User: A tryptophan lies on one strand of this site, in a PKD domain-containing protein from Aurantimicrobium. How does the minibinder meet it?

Target: MGLLKVDNVCKPAAPAVPAPVTPVEVVYDPIDLADLASFSPQTISLSSQPAGWGVVALPVNFIASSSTHVVSGGLFGQATEVRFTPHTFEWSFGDGTATTTSQGGSRWEQLGVADFSTTSTSHVFDHAGTFTASVTVRYGVEYRIGSGGWSSVSGVLSRDASTSLVLVLSADTVLTKGDCITARDARSCP

Starting binder: MSKRRYPLRLSNDPNEPPDEFEIEARDPREKPMAKDPAEVLAKYFNADVEIVEEGDAVILRFRRR

This is the structural model for those sequences.
Amino acid sequence: MGLLKVDNVCKPAAPAVPAPVTPVEVVYDPIDLADLASFSPQTISLSSQPAGWGVVALPVNFIASSSTHVVSGGLFGQATEVRFTPHTFEWSFGDGTATTTSQGGSRWEQLGVADFSTTSTSHVFDHAGTFTASVTVRYGVEYRIGSGGWSSVSGVLSRDASTSLVLVLSADTVLTKGDCITARDARSCP
Amino acid sequence: MSKRRYPLRLSNDPNEPPDEFEIEARDPREKPMAKDPAEVLAKYFNADVEIVEEGDAVILRFRRR
Repeated sequence: MGLLKVDNVCKPAAPAVPAPVTPVEVVYDPIDLADLASFSPQTISLSSQPAGWGVVALPVNFIASSSTHVVSGGLFGQATEVRFTPHTFEWSFGDGTATTTSQGGSRWEQLGVADFSTTSTSHVFDHAGTFTASVTVRYGVEYRIGSGGWSSVSGVLSRDASTSLVLVLSADTVLTKGDCITARDARSCP
Repeated sequence: MSKRRYPLRLSNDPNEPPDEFEIEARDPREKPMAKDPAEVLAKYFNADVEIVEEGDAVILRFRRR
């Protein structure tokens, strides 16, 4: 019996090495990210509130659609599940700023907060323009074969989300006379 | 006629702006999007809004209720 449970790599079941009577211990390569290449995490979409626009000084809430999930498939003829767990979200907002979060965010209504509230994944732009926001998600990877337990895979998988274009508007006040920059009283302003 | 524009400082306090103010979208691509910002911001500021097109710019003119 040359079983060979050859760690899901097709290797010949070679005859025993001549030296010991006991079978040579087959040292299987640990399953690594390359072995799991046929399994991919779900695609990540990046969206914002408001959708596609913002206003200088008001938060834009960014949401990356990524959570722990399982992908089913086969590995060397055995039913296999791969679990992707997002650990890190690396944001770029297109205005030269960047940040890192442990979550992909949620919509304002899901958080139970008012529109334009600050969130863990929100960003405030300090000037008007068109900005391209992006996020890279880094995943931990686990697998299981059959009904077994989960085994961790060394390394981290990174995936870029789609980009999100944000048109940021500016605000002005219109005055006919006087200095009314901070005034809410319109007696000296139309 | 003789109107002057000043930078409007906004914050996440919808009551901070004066009773009348404008938000300007200067990119031509912004014309198709002006309706959604107008509706969302009118609700946020509790204001009436008028959408005004001036050349390639779209101006959202707010008057607080």

Expert: The binder's helix covers target Trp53 and Phe116, while its first two strands pair with the target backbone from Ser170 to Leu175. However believable, these structures and binding effects are computed, not measured.

User: Each round mutates the baseline, the best binder so far. What do Leu8Trp and Ile23Thr do?

Expert: Predicted affinity is far lower. Loop residue Leu8 originally hydrogen-bonds to target Ala171 through its backbone, and strand residue Ile23 touches target Leu169. The variant cannot be placed reliably, so crowding or lost hydrophobic contact is only a guess.

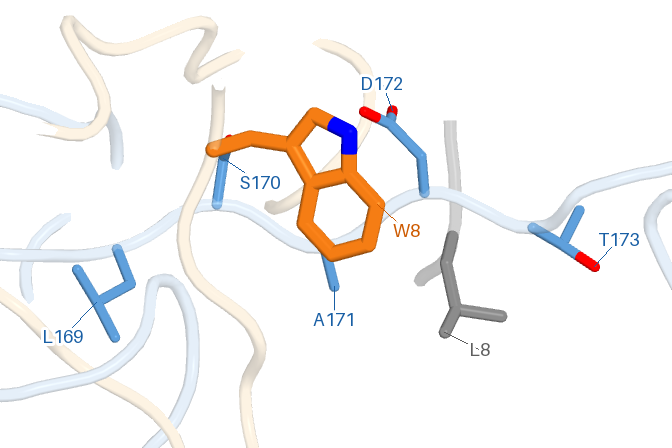
Leu8Trp overlaid on the baseline pose, old side chain gray and new orange, with target residues including Ala171 and Asp172 blue. Throughout, dashed lines are the polar contacts of just the one model drawn; the discussion ignores those that don't recur across predictions.

User: Tyr6Phe, Asn15Ile, Glu16Tyr and Tyr44Asp?

Expert: They rank lower, with no dependable pose. In the baseline, Tyr6 meets target Leu175 and Tyr44 meets target Phe116, a ring that aspartate probably suits poorly.

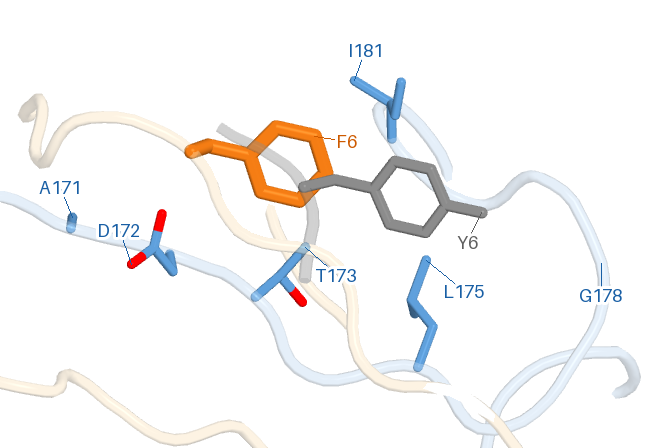
Tyr6Phe overlaid on the baseline pose, near target Thr173 and Leu175.

User: Leu8Val with Glu30Phe?

Expert: Predicted affinity is higher, making this the baseline. Val8 trades target Ala171 for Thr173. On the helix, Phe30 reaches target Leu169 as well as Leu167, and removing a charge beside these leucines may help.

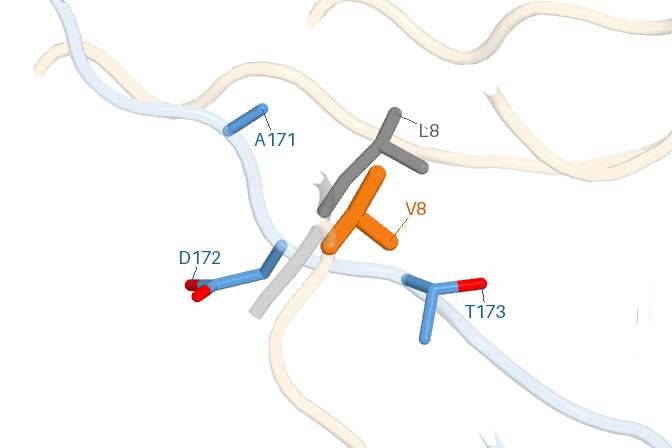
Leu8Val beside target Ala171, Asp172 and Thr173.

User: Pro17Asp and Pro37Leu?

Expert: The rank hardly moves, so the baseline stays. Leucine, like proline, offers target Trp53 a nonpolar surface, while loop position 17 has little contact to lose.

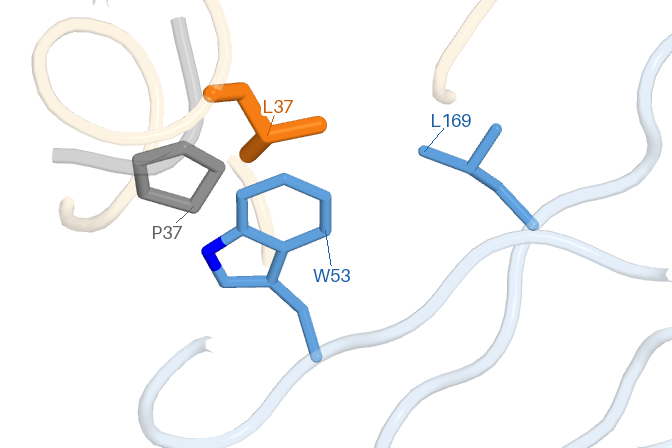
Pro37Leu beside target Trp53 and Leu169.

User: What about Met1Gln and Glu20Leu?

Expert: Predicted affinity is similar, and neither is kept. Leu20 retains a backbone hydrogen bond to target Thr173 and adds one to Ser188, but binder Asp19 loses its salt bridge to target Arg184.

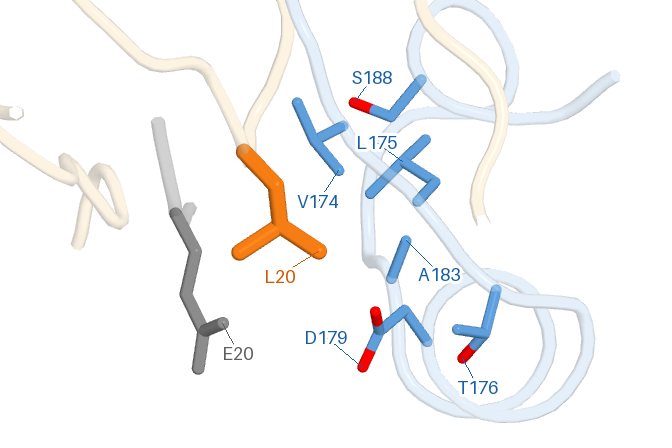
Glu20Leu near target Asp179 and Ser188.

User: Lys3Ile, Glu16Arg, Phe21Tyr and Asp27Lys?

Expert: This set ranks far lower. Baseline loop residues Lys3 and Asp27 touch target Val174 and Leu167 respectively, but the variant's placement is too uncertain to reveal a cause.

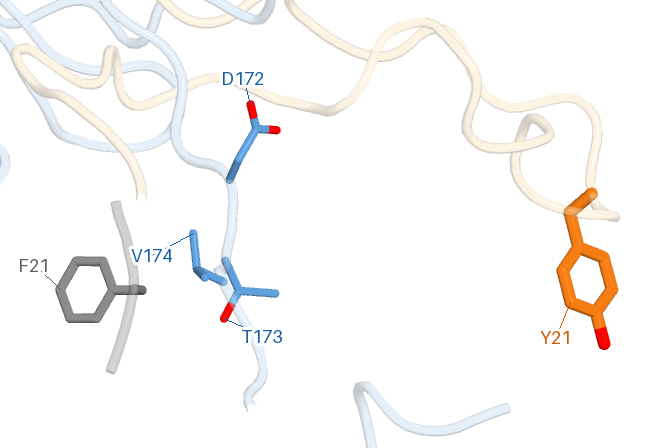
Phe21Tyr overlaid on the baseline pose, near target Asp172, Thr173 and Val174.

User: Arg4Phe, Glu22Lys, Asp27Ala and Arg64Lys?

Expert: Predicted affinity is lower. Lys22 keeps its backbone bond to target Asp172, but the binder shifts, and its positions 4 and 6 lose theirs to target Leu175 and Thr173. That broken strand pairing probably matters.

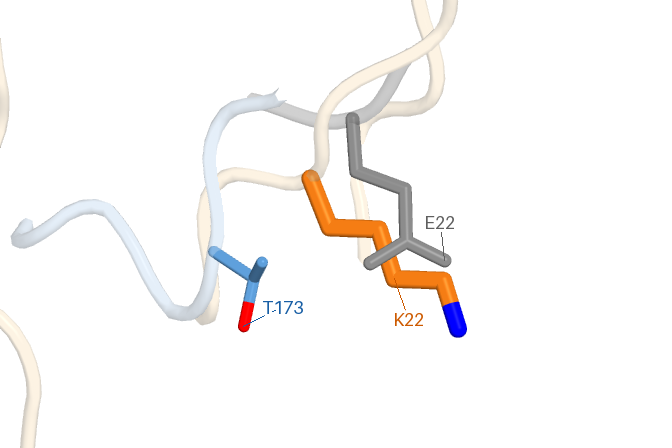
Glu22Lys near target Thr173, with the old binder overlaid on the new pose.

User: Val8Leu with Arg29Leu?

Expert: They rank about level with the baseline, which stands. Leu8 regains target Ala171, and helix position 29 moves from target Leu165 to Leu167, apparently exchanging comparable contacts.

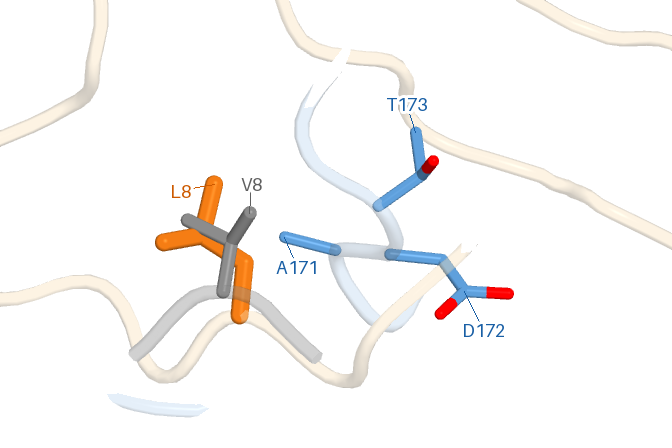
Val8Leu beside target Ala171 and Asp172.

User: Arg5Val, Asp19Glu, Met33Glu and Val40Ile?

Expert: The design ranks lower. Ile40 still touches target Trp53 and Phe116, and Glu19 preserves its salt bridge. Likelier causes are Val5, which cannot pair charges with target Asp172, and Glu33, which gives up methionine's contact with target Trp53.

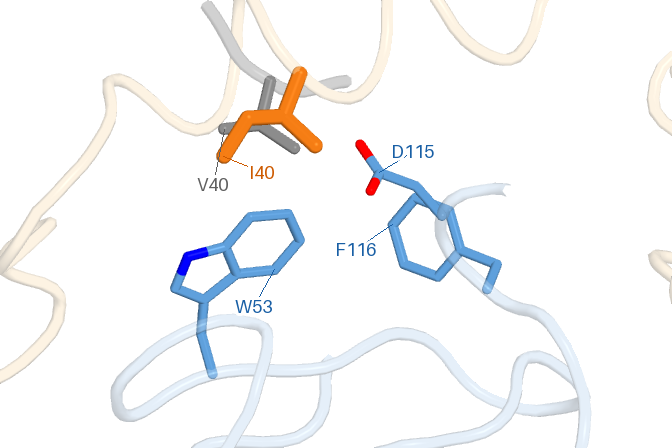
Val40Ile beside target Trp53 and Phe116.

User: Arg4Leu, Asp27Tyr, Tyr44Phe and Arg64Ala?

Expert: Predicted affinity is much lower. Phe44 keeps tyrosine's contacts with target Leu58 and Phe116, but the binder moves and its first strand unpairs again. Both shifted variants alter binder positions 4, 27 and 64, so no single mutation can be blamed.

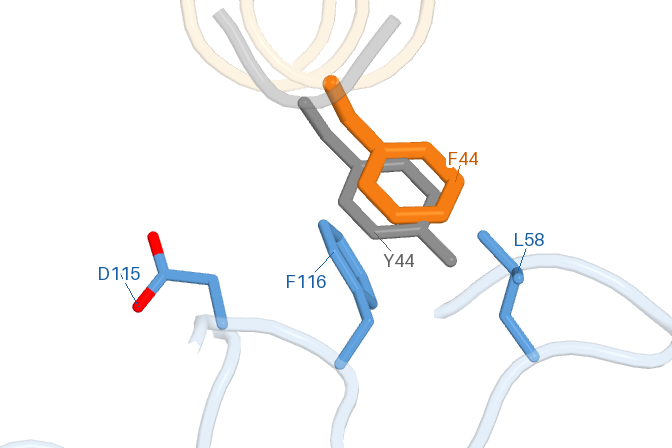
Tyr44Phe beside target Leu58 and Phe116.

User: Lys3Arg, Pro32Ala, Asp36Glu and Phe45Tyr?

Expert: These rank higher and join the baseline. Arg3 adds a salt bridge to target Asp179 and a hydrogen bond to the target's Val174 backbone. Glu36 hydrogen-bonds to target Trp53, which aspartate only grazes, so longer reach may help at both positions. Ala32 and Tyr45 make little or no contact, while binder Asn12 gains target Phe116.

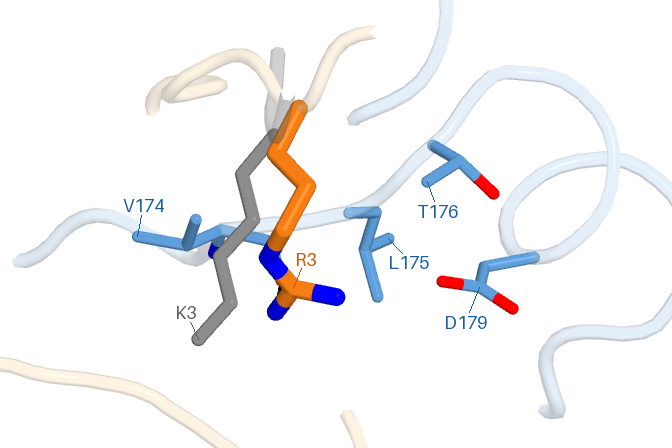
Lys3Arg near target Val174, Thr176 and Asp179.

User: Glu22Ile and Leu41Tyr?

Expert: The pair ranks far lower. Ile22 preserves the backbone pairing, but helix residue 41 leaves target Trp53 and Phe116 for Leu58, and binder Asn12 loses Phe116 too. Tyrosine may be too bulky for leucine's space.

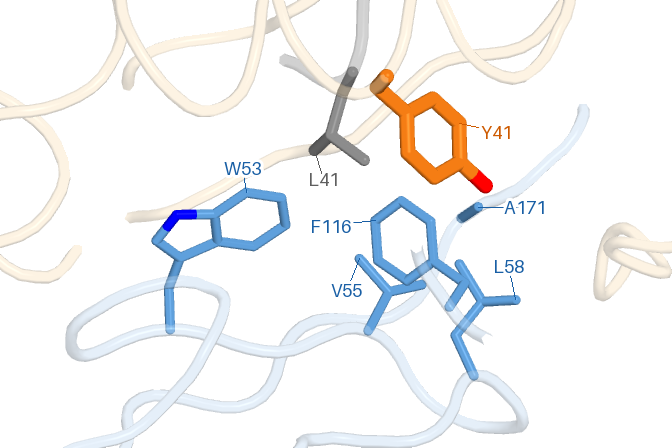
Leu41Tyr among target Trp53, Val55, Leu58 and Phe116.

User: Pro17Val with Phe30Gln?

Expert: Predicted affinity is higher, and both carry forward. Gln30 still lies against target Leu167 and Leu169, so a ring seems unnecessary there. Val17 has no lasting contact. The benefit may be indirect, as binder Leu10 gains target Leu58 and binder Met33 gains target Leu167.

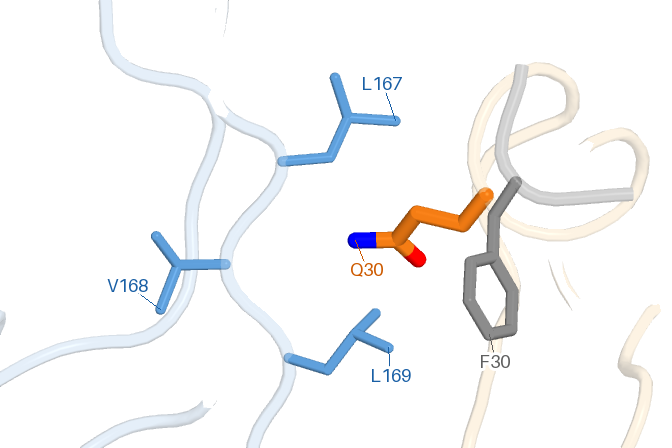
Phe30Gln beside target Leu167 and Leu169.

User: Leu10Ile, Glu20Ser, Glu22Ile and Tyr45Phe?

Expert: Together they rank lower. Loop residue 10 swaps target Ala171 for Val55, and binder Arg9 loses its salt bridge to target Asp126, suggesting a disturbed loop. Positions 20 and 45 remain peripheral. Glu22Ile appears in another setback, though never alone.

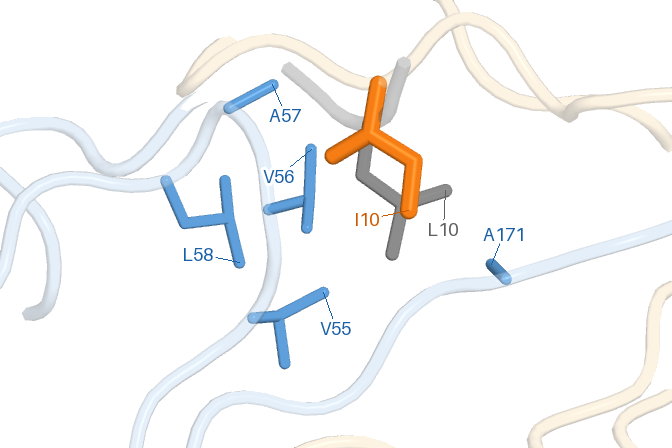
Leu10Ile near target Val55, Leu58 and Ala171.

User: Glu20Leu and Glu36Ile?

Expert: Predicted affinity is essentially unchanged, and the baseline holds. Ile36 touches target Trp53 without glutamate's hydrogen bond, while Leu20 gains a backbone bond to target Thr173, perhaps compensating.

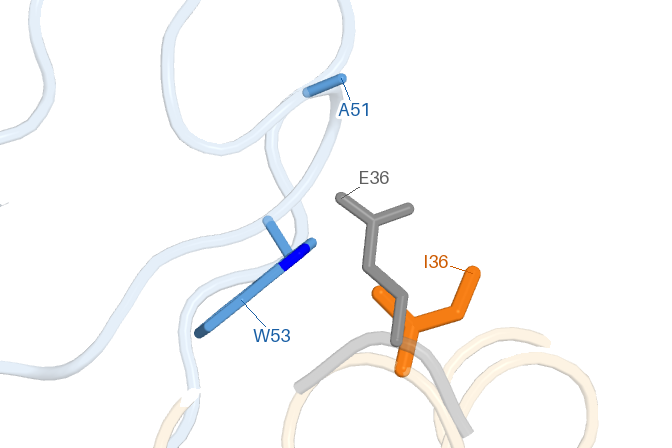
Glu36Ile near target Ala51 and Trp53.

User: Arg5Lys and Val8Ile?

Expert: They rank about the same and are not adopted. Both conservative mutations preserve contact with target Asp172, and Ile8 also reaches target Thr173 without evident benefit.

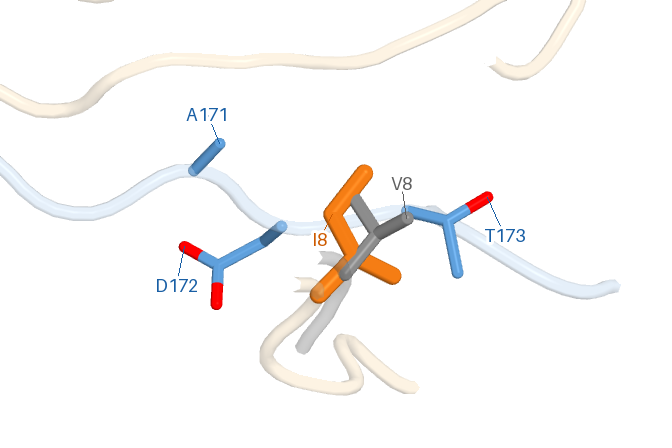
Val8Ile beside target Ala171, Asp172 and Thr173.

User: Ser2Pro and Phe21Glu?

Expert: Predicted affinity is far lower. Both original residues only brush the target, so their direct contacts explain little. Glu21 brings negative charge against target Ala171, near Asp172, and may unsettle the binder's loop: Val8 loses its backbone bond and Arg9 its salt bridge.

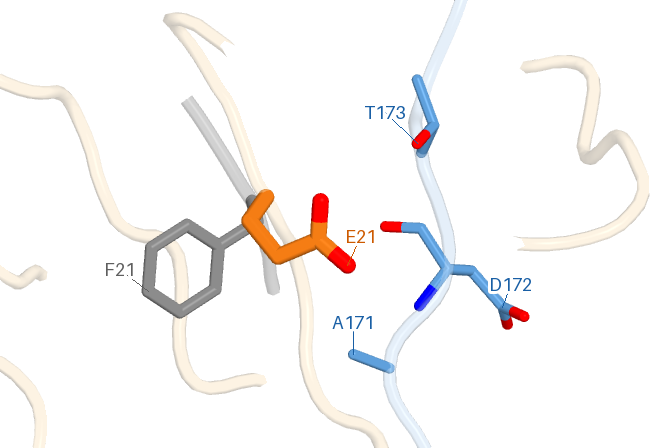
Phe21Glu near target Ala171 and Asp172.

User: Which design ranks highest overall?

Expert: The one carrying Lys3Arg, Leu8Val, Pro17Val, Glu30Gln, Pro32Ala, Asp36Glu and Phe45Tyr. It ranks far higher than the start, with a confidently predicted interface.

Final binder: MSRRRYPVRLSNDPNEVPDEFEIEARDPRQKAMAKEPAEVLAKYYNADVEIVEEGDAVILRFRRR

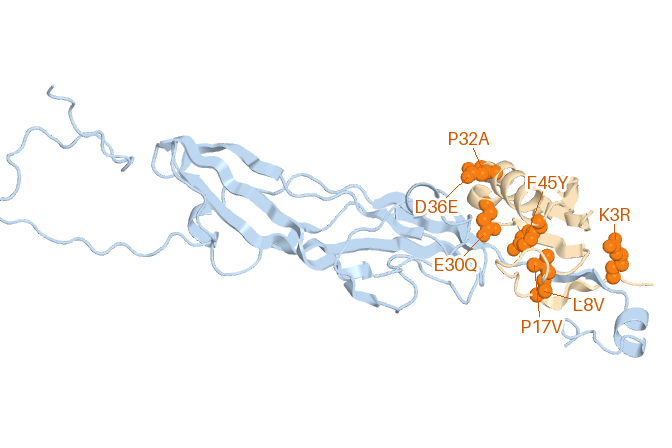
The final complex, target pale blue and binder pale orange, with side chains that differ from the start as orange spheres.

User: So what does this target want?

Expert: The predictions favor backbone pairing from binder positions 4, 6, 8 and 22 to the target stretch from Ala171 to Leu175. Valine, leucine or isoleucine fits at binder position 8. Nearby, they favor arginine at 3 and 9, within reach of target acids, and leucine at 10.

On the binder's helix, they favor nonpolar Met33, Pro37, Val40 and Leu41 around target Trp53, with Glu36 supplying a hydrogen bond. An aromatic ring at 44 suits target Phe116, and an uncharged side chain at 30 suits target Leu167 and Leu169.

They disfavor large rings at binder positions 8 and 41, acids at 21, 33 and 44, and changes that unpair the first strand. Because every round combines mutations, each of these preferences remains an inference.